The target was the probable 5-formyltetrahydrofolate cyclo-ligase of Schizosaccharomyces pombe.

Target sequence: MSLKKNQLRAILNSSLGKLADHIIDSQSISICKQVVELPEWKRCKNVCLYMNMPKKEVRTRCLIDVAFKEGKNVFIPKCIGSHVMEMYQVFEKTESLTINKWGIAEPNGESRKIMDDETDCELIIVPGVAFDEKLSRLGHGKGYYDNYISKYQSWALQKESRANMFKVGICLKEQILPNREIPMDTRDQKLDALVTPEKVIRNI

Starting minibinder sequence: SMEAELRELLEKFDGSYEKVLMTMYERYGEANPGASAKQVFQHMSRVVFMLFLLSMEYERRARRRNGQ

Here is the predicted structure of the unmutated complex.
């Protein structure tokens, strides 16, 4: 890993740590309003959503609540090994979530998951430390999302032609790098769209 | 009620989510000085979702007025 990735993580971690809760919540509302208007959101039945950390990222409670209100099947990550996660279905009115030792809500691991039988992931909402306008994403350095996306792509090819999952990054205003590009290696996955508080960025 | 309070603050702050949310954080903190971070987060998550719903309603009303 180059010094540029770790330097970017350190810089972003410092600046994001200074953001007040009401600022994060305000931007998260603006992002939620744009995500729910995406054609890919409106037509998906299965959506993968992350459970946010307390600070330094877009809060997803609003998106999760909308997904349930619209009758979508919601899948939430659980880390099950080093660099390995799975997406388990959760339900609005059950106590199916627990707080793990890192303070992040996670599924209990007993429900069906994406890639079980014919269970597709039509849309995944992807977190990160930083994003650029060319739809590159810098993660926390563990590779969970890049590994998961690669695993899904391989699975989908084996199951005959299925559309790849649509990958949407969501980011705070302070997570956009307008004047520089995130270094990408061969294992890094590009996004299909990036939603900021101010706009949607996507390939045409 | 929370809904009435949020509607009042939206009018007061001309639709500014930042000012509404800052006010709601302040009011909860003053009313609940011993609240844990978890308690604050749980309460404000409900506030944020209600504000989201009201903002979508406000935008629909604004679109109807512009369509007259």
């Amino acid at each position: 890993m180059s010094l540029k990735k770790n330097q970017l993580r350190a810089i972003l971690n410092s600046s994001l740590g200074k953001l007040a809760d009401h600022i994060i919540d305000s931007q998260s509302i603006s992002i939620c309003k744009q995500v729910v208007e995406l054609p890919e959101w409106k037509r998906c039945k299965n959506v993968c959503l992350y459970m946010n950390m307390p600070k330094k990222e877009v809060r997803t409670r609003c998106l999760i609540d909308v997904a349930f209100k619209e009758g979508k099947n919601v899948f939430i990550p659980k880390c099950i090994g080093s660099h390995v996660m799975e997406m388990y279905q959760v339900f609005e009115k059950t106590e199916s979530l627990t707080i793990n030792k890192w303070g992040i809500a996670e599924p209990n691991g007993e429900s069906r998951k994406i890639m079980d039988d014919e269970t597709d992931c039509e849309l995944i909402i992807v977190p990160g430390v930083a994003f650029d306008e060319k739809l590159s994403r810098l993660g926390h350095g563990k590779g969970y999302y890049d590994n998961y996306i690669s695993k899904y792509q391989s699975w989908a090819l084996q199951k005959e032609s299925r559309a790849n999952m649509f990958k949407v990054g969501i980011c705070l205003k302070e997570q956009i790098l307008p004047n520089r590009e995130i270094p990408m290696d061969t294992r890094d996955q590009k996004l299909d769209a990036l939603v900021t508080p101010e706009k949607v960025i996507r390939n045409i | 009620s929370m809904e009435a309070e949020l509607r009042e603050l939206l009018e007061k702050f001309d639709g500014s989510y930042e000012k509404v949310l800052m006010t709601m954080y302040e009011r909860y903190g003053e009313a609940n000085p011993g609240a844990s971070a978890k308690q604050v987060f749980q309460h404000m998550s409900r506030v944020v979702f209600m504000l989201f719903l009201l903002s979508m309603e406000y935008e629909r009303r604004a679109r109807r007025r512009n369509g007259q």

All structures and binding outcomes described here were predicted by computation, and none was measured experimentally.

The first variant, L21R, replaced a leucine in the binder's second helix that lay against target H22, D25 and S26. With this replacement, predicted binding went down sharply, and the binder could no longer be placed on the target with confidence. A long, charged arginine probably could not fit where the compact, nonpolar leucine had rested on the target helix.

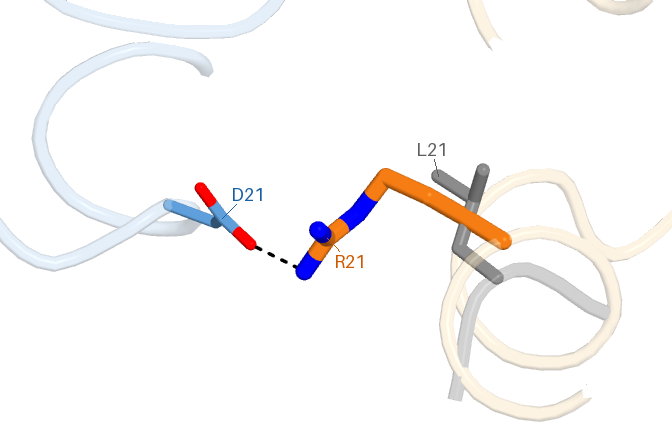
Binder L21R and target D21, with the old side chain in gray, the new one in orange and the target residue in blue. The close-ups each come from a single predicted structure, whose polar contacts are dashed; the text goes by what most predictions agree on, which may be fewer bonds.

L21K+M56Y changed the same leucine along with M56, which touched target K33 from the binder's third helix. Incorporating the pair was predicted to reduce affinity greatly, and no reliable pose emerged. A positive charge at position 21 was again a plausible cause, although the effect of the tyrosine could not be separated.

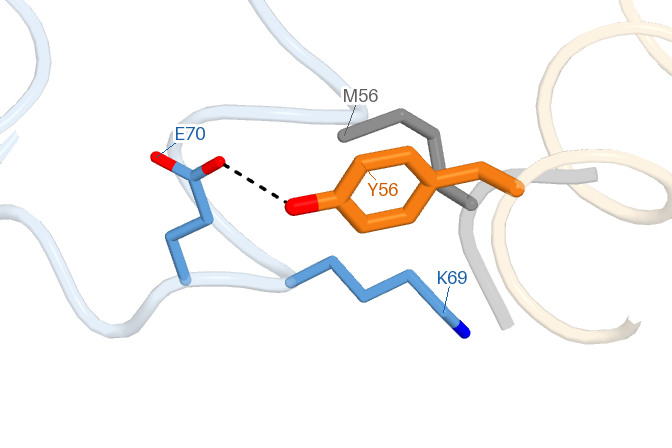
Binder M56Y, shown with target K69 and E70.

In M22A+L53Y, the original methionine contacted target H22 and the leucine contacted target K69. The variant was predicted to be affinity-preserving, and the starting design was kept. Binder A22 and Y53 retained those respective partners, suggesting that neither contact demanded a side chain of one exact size.

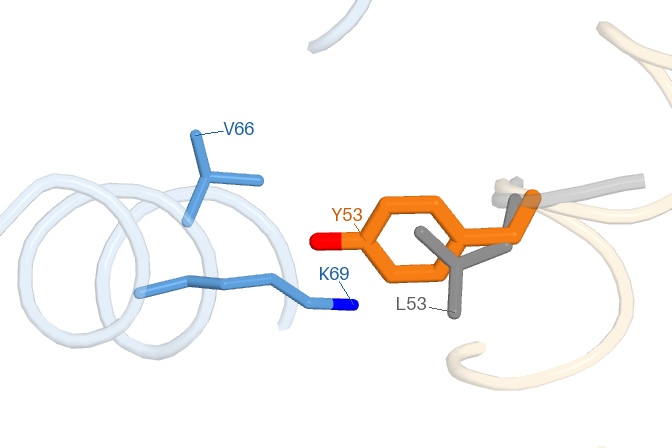
Binder L53Y, shown with target V66 and K69.

E18Y+M56E replaced a glutamate resting on target I23 and the methionine beside target K33. When both changes were made, modelled binding fell steeply. The binder adopted a different pose, in which Y18 lay among target M51, R61, I64, F68, E92 and L97 and formed a backbone hydrogen bond with E92. Binder E56 had no stable partner. The new aromatic ring may have favored this other patch, but neither replacement was tested alone.

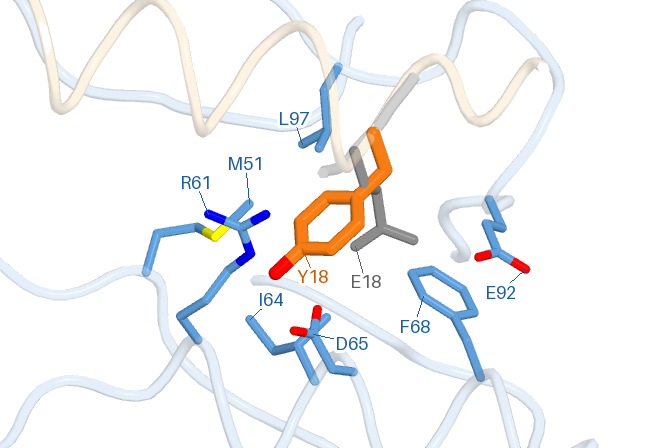
Binder E18Y with target M51, R61, I64, D65, F68, E92 and L97.

Y25H+F52W altered two aromatic residues. Binder Y25 had touched target D21 and H22 and hydrogen-bonded to D25, while F52 sat among target I29, C32, K33, C62 and V66. Introducing the pair lowered computed affinity by a large margin. The pose changed, bringing H25 to target P54 and W52 to target M51, I64 and F68. Histidine may have been too short to keep the hydrogen bond, or tryptophan too bulky for the original site.

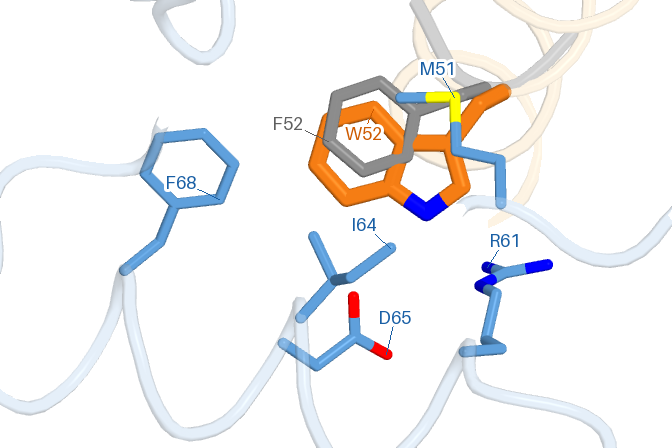
Binder F52W with target M51, R61, I64, D65 and F68.

Y25R+E59D replaced the same tyrosine and shortened a glutamate that formed a salt bridge with target K33. The prediction classed this variant as affinity-lowering. Binder D59 kept the salt bridge, while R25 paired with target D21 but lost the tyrosine's packing and its hydrogen bond to target D25. Position 25 was therefore the likelier source of the loss.

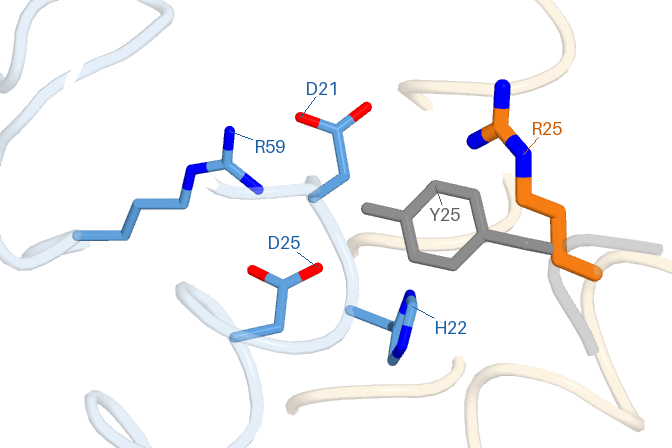
Binder Y25R, shown with target D21, H22, D25 and R59.

F41Q+S55E changed two peripheral residues of the third helix: F41 grazed target N52 and R59, and S55 grazed target K33. With these replacements, predicted binding went down. Binder Q41 only brushed target P54 and R59, and E55 gained no salt bridge to K33. Elsewhere, binder F49 lost target C62 and binder F52 lost target I29, but other contacts formed, so the cause remained unclear.

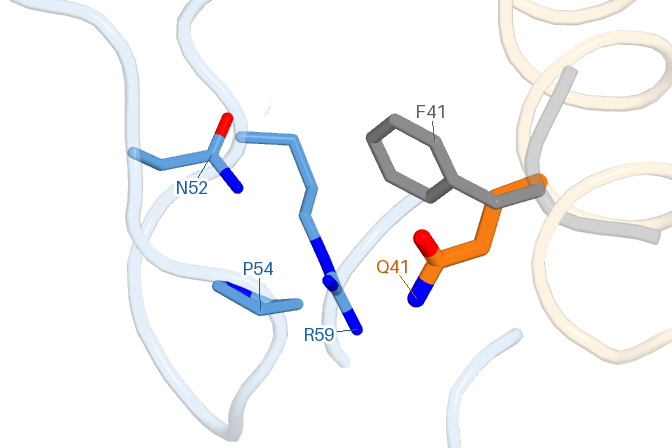
Binder F41Q, shown with target N52, P54 and R59.

Y17T+T23A removed a tyrosine that lay on target S26 and I29 and hydrogen-bonded to K33, together with a threonine that had no persistent target contact. Incorporating both was predicted to reduce affinity severely, and the binder's placement became uncertain. Either the lost tyrosine contacts or a change within the binder's second helix could have been responsible.

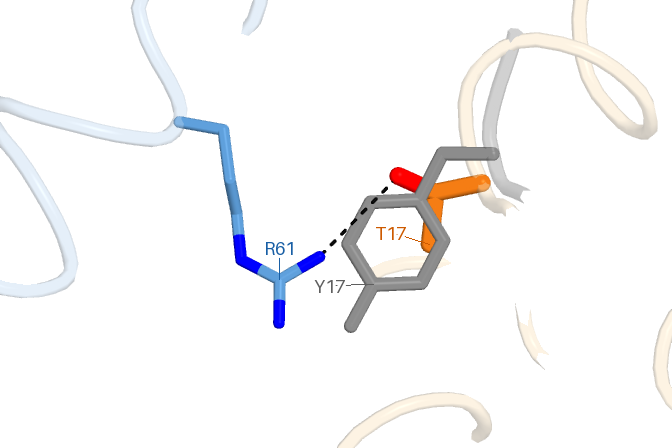
Binder Y17T, shown with target R61.

K38Y+F41R replaced a third-helix lysine with no stable target partner and the phenylalanine that grazed target N52 and R59. The variant was predicted to be slightly affinity-enhancing and became the best design so far. Binder Y38 still lacked a partner, but R41 settled against target P54, and binder S45 reached target R61. Closer packing at this edge may have explained the small gain, which could be credited only to the pair.

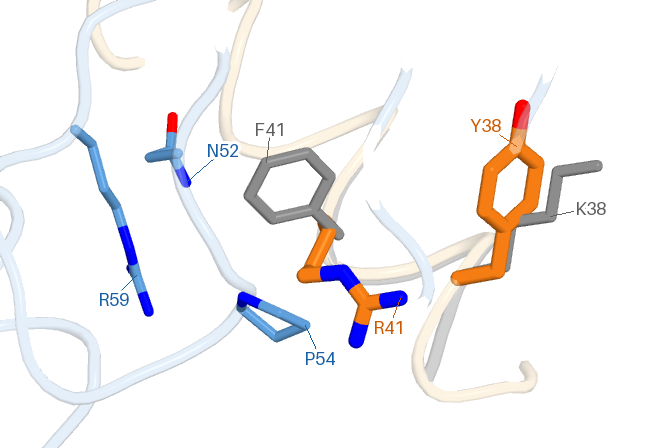
Binder K38Y+F41R, shown with target N52, P54 and R59.

On this new background, L21E+F49I changed the leucine facing target H22, D25 and S26 and a phenylalanine touching target C62 and D65. Once both were in place, modelled binding dropped sharply, leaving no dependable pose. Glutamate may have been repelled by target D25. More generally, charges of either sign at position 21 had now accompanied large losses, consistent with a need for nonpolar packing there.

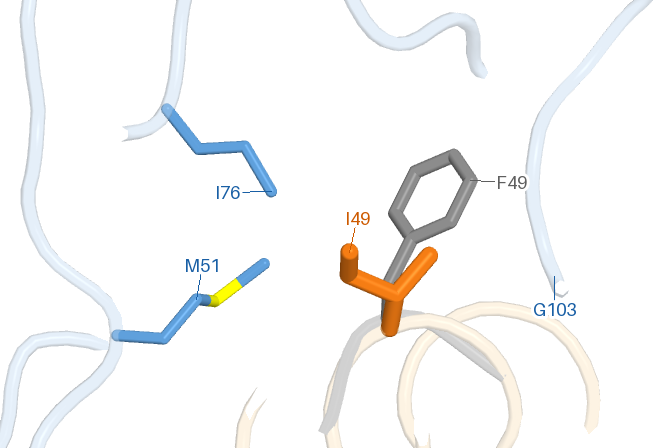
Binder F49I, shown with target M51, I76 and G103.

L51V+F52V shrank two neighbors: L51 touched target I29, and F52 touched target I29, C32, K33, C62 and V66. Incorporating the valines left expected affinity about the same, and they were not retained. Both contacted target I29, and V52 also reached C32. Binder L21, V48 and F49 picked up target I29, C62 and V66, respectively, which may have compensated for the missing ring.

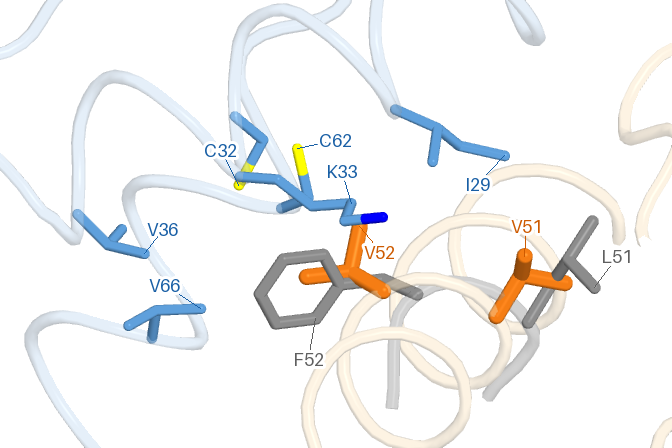
Binder L51V+F52V with target I29, C32, K33, V36, C62 and V66.

Y17T+L53Y replaced the tyrosine that lay against target S26, I29 and K33 and hydrogen-bonded to K33, plus a leucine that lacked a lasting contact in this background. The variant was computed to be affinity-enhancing and became the best design so far. Binder T17 hydrogen-bonded to target S26, Y53 leaned on target K69, and R41 left target P54 for a salt bridge with D25, close to the like charge of R59. Neither replacement had helped in its earlier pairing, so the benefit probably depended on their combination or on K38Y+F41R. The result also suggested that T23A or the older background had contributed to the loss with Y17T+T23A.

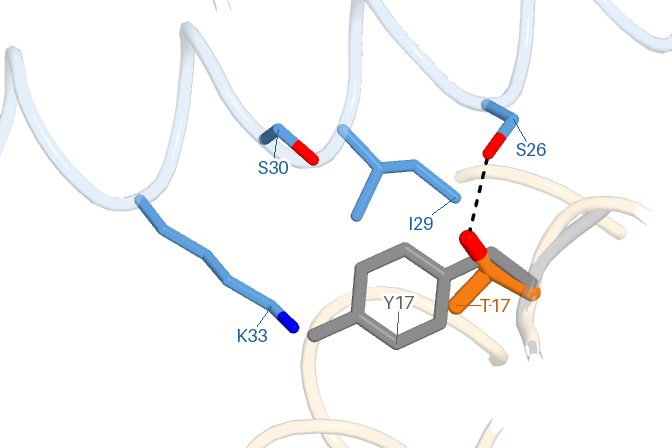
Binder Y17T, shown with target S26, I29, S30 and K33.

Y38L+Y53D exchanged both acquired tyrosines, of which Y38 had no regular partner and Y53 touched target K69. With these changes, predicted binding stayed about level, and the tyrosines were kept. Binder L38 remained unengaged, while D53 formed a salt bridge with target K69. Charge pairing apparently could stand in for aromatic packing against this lysine.

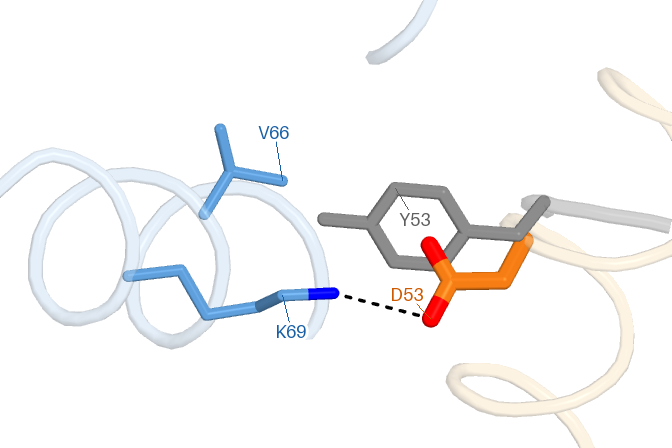
Binder Y53D, shown with target V66 and K69.

F49V alone replaced the ring lying on target C62, D65 and V66. Incorporating it was predicted to boost affinity slightly, making this the best design so far. Valine contacted target R61, C62 and D65. Binder T17 and F52 both gained contact with target I29, and R41 returned from target D25 to P54. The smaller side chain may have let the binder settle more closely around target I29.

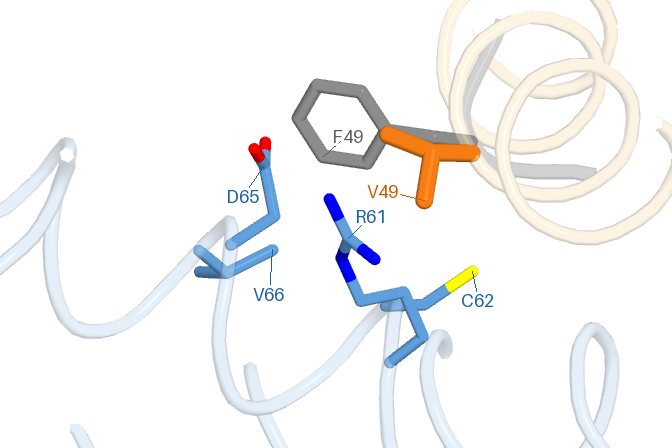
Binder F49V, shown with target R61, C62, D65 and V66.

F52L changed the phenylalanine nestled among target I29, C32, K33, C62 and V66. This variant was modelled as affinity-preserving and was not carried forward. Leucine kept target C32, K33 and C62, while binder Y38 reached target T98 and I99, and R41 also reached I99. Together with the earlier valine, this suggested that a smaller hydrophobic residue was sufficient at position 52.

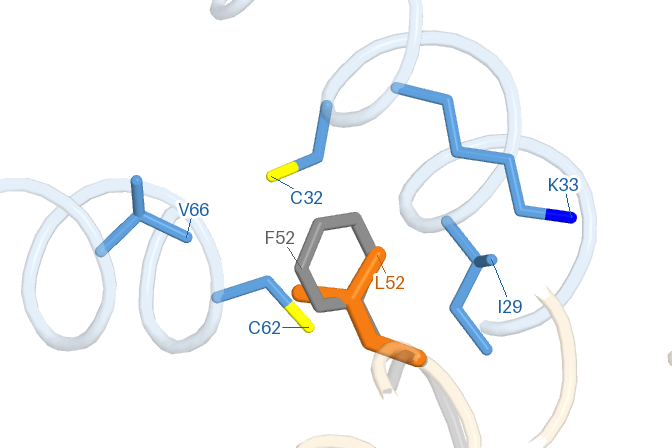
Binder F52L with target I29, C32, K33, C62 and V66.

S45D replaced a third-helix serine in marginal contact with target R61. When it was made, computed binding held roughly steady, so serine remained. Aspartate packed against target R61 and formed a salt bridge with it. The cost of drawing both charged groups out of water may have offset their attraction.

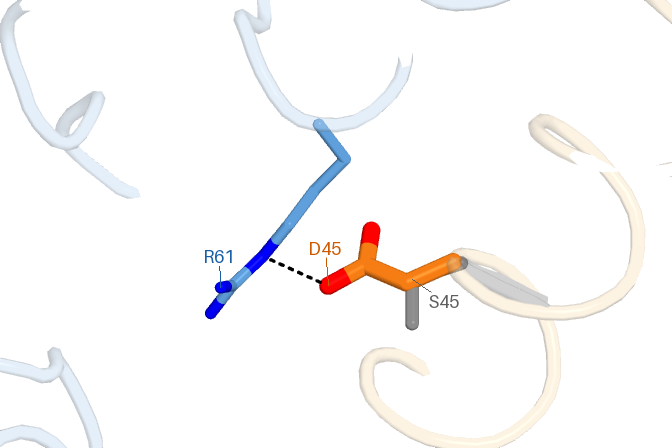
Binder S45D, shown with target R61.

V49I+Y53W enlarged the valine touching target R61, C62 and D65 and the tyrosine that now lay on target D65, V66 and K69 and hydrogen-bonded to D65. Introducing the pair did not appreciably alter predicted affinity, and it was set aside. Binder I49 contacted target R61 and D65, while W53 kept target V66, K69 and the hydrogen bond. Tryptophan, like tyrosine, combines a ring with a hydrogen-bond donor and probably filled the same role.

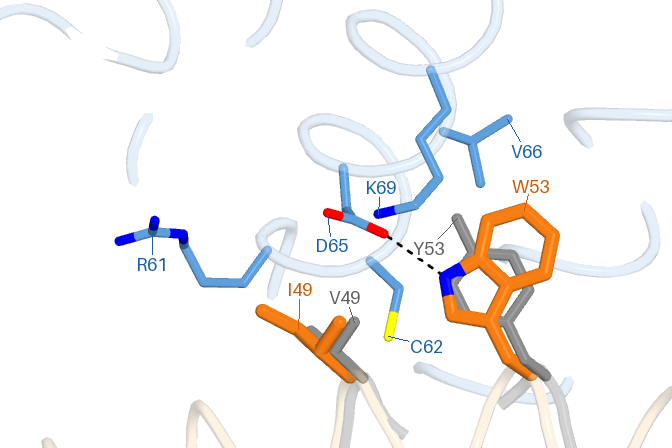
Binder V49I+Y53W with target R61, C62, D65, V66 and K69.

V40T+V49Y changed one valine with no sustained target contact and another facing target R61, C62 and D65. The variant was classed as affinity-preserving in the prediction, and both valines stayed. Binder T40 found no partner, and Y49 touched target C62 and D65. Binder T17 and F52 lost target I29, consistent with a ring at position 49 hindering that packing. A new hydrogen bond from binder Y25 to target R59 and a salt bridge from R41 to target D21 may have compensated.

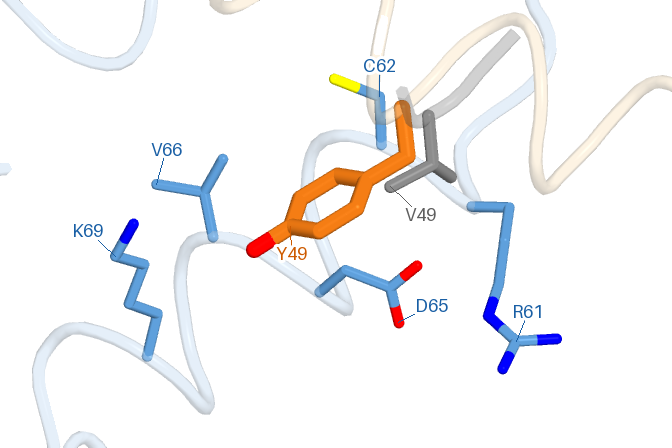
Binder V49Y with target R61, C62, D65, V66 and K69.

E59D shortened the glutamate paired with target K33, this time on its own. With this replacement, expected binding stayed about the same, and glutamate was retained. Aspartate preserved the salt bridge, so either acid appeared adequate. This supported Y25R as the cause of the loss with Y25R+E59D, although the backgrounds differed.

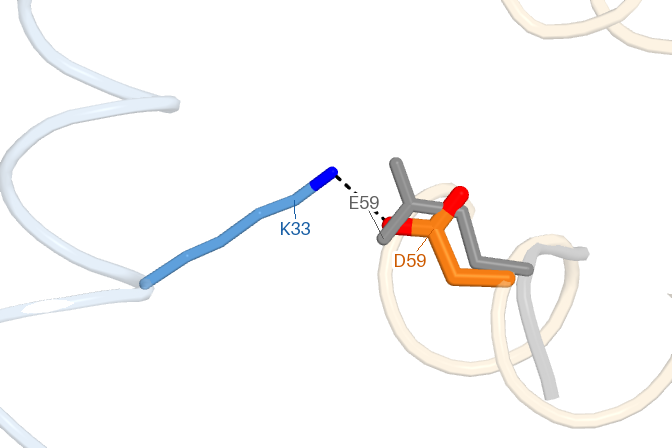
Binder E59D, shown with target K33.

The best design overall carried Y17T+K38Y+F41R+F49V+L53Y. Its predicted binding was far better than that of the starting design, and its interface was modelled with confidence.

Final sequence: SMEAELRELLEKFDGSTEKVLMTMYERYGEANPGASAYQVRQHMSRVVVMLFYLSMEYERRARRRNGQ

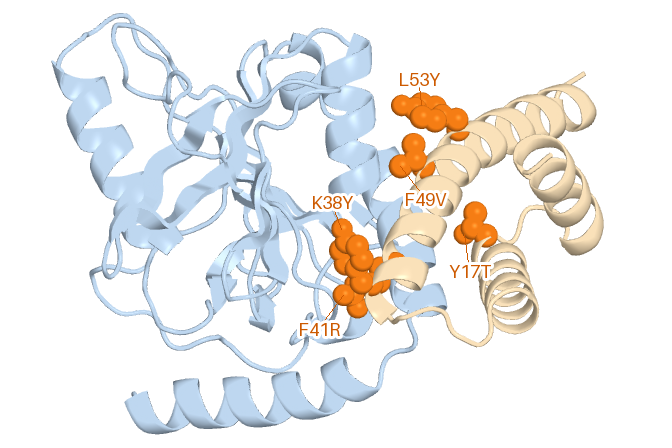
The final complex, with the target in pale blue, the binder in pale orange and the side chains that differ from the start as orange spheres.

The predictions favored a binder that laid two helices across the target's helical surface at D21 to K33 and R61 to K69. On the binder's second helix, they favored nonpolar leucine at position 21, against target H22, D25 and S26, and tyrosine at 25, which combined packing with a hydrogen bond to target D25. Threonine at 17 hydrogen-bonded to target S26 and was favored when introduced with tyrosine at 53.

On the third helix, the favored design placed hydrophobic residues at 48, 51 and 52 around target I29, with smaller ones tolerated at 51 and 52. Valine was slightly preferred to phenylalanine at 49, although variants with isoleucine or tyrosine did about as well as valine. Position 53 could meet target K69 with either an aromatic ring or an acid. Target K33 was engaged by binder S55, M56 and an acid of either length at 59. At the edge, arginine at 41, near target P54, gave a small predicted benefit together with tyrosine at 38.

The predictions argued most strongly against charge at binder position 21. They also disfavored both pairs that removed Y25, one of which put tryptophan at 52, as well as E18Y+M56E, F41Q+S55E and Y17T+T23A. Added salt bridges to target R61 or K69 brought no clear predicted gain.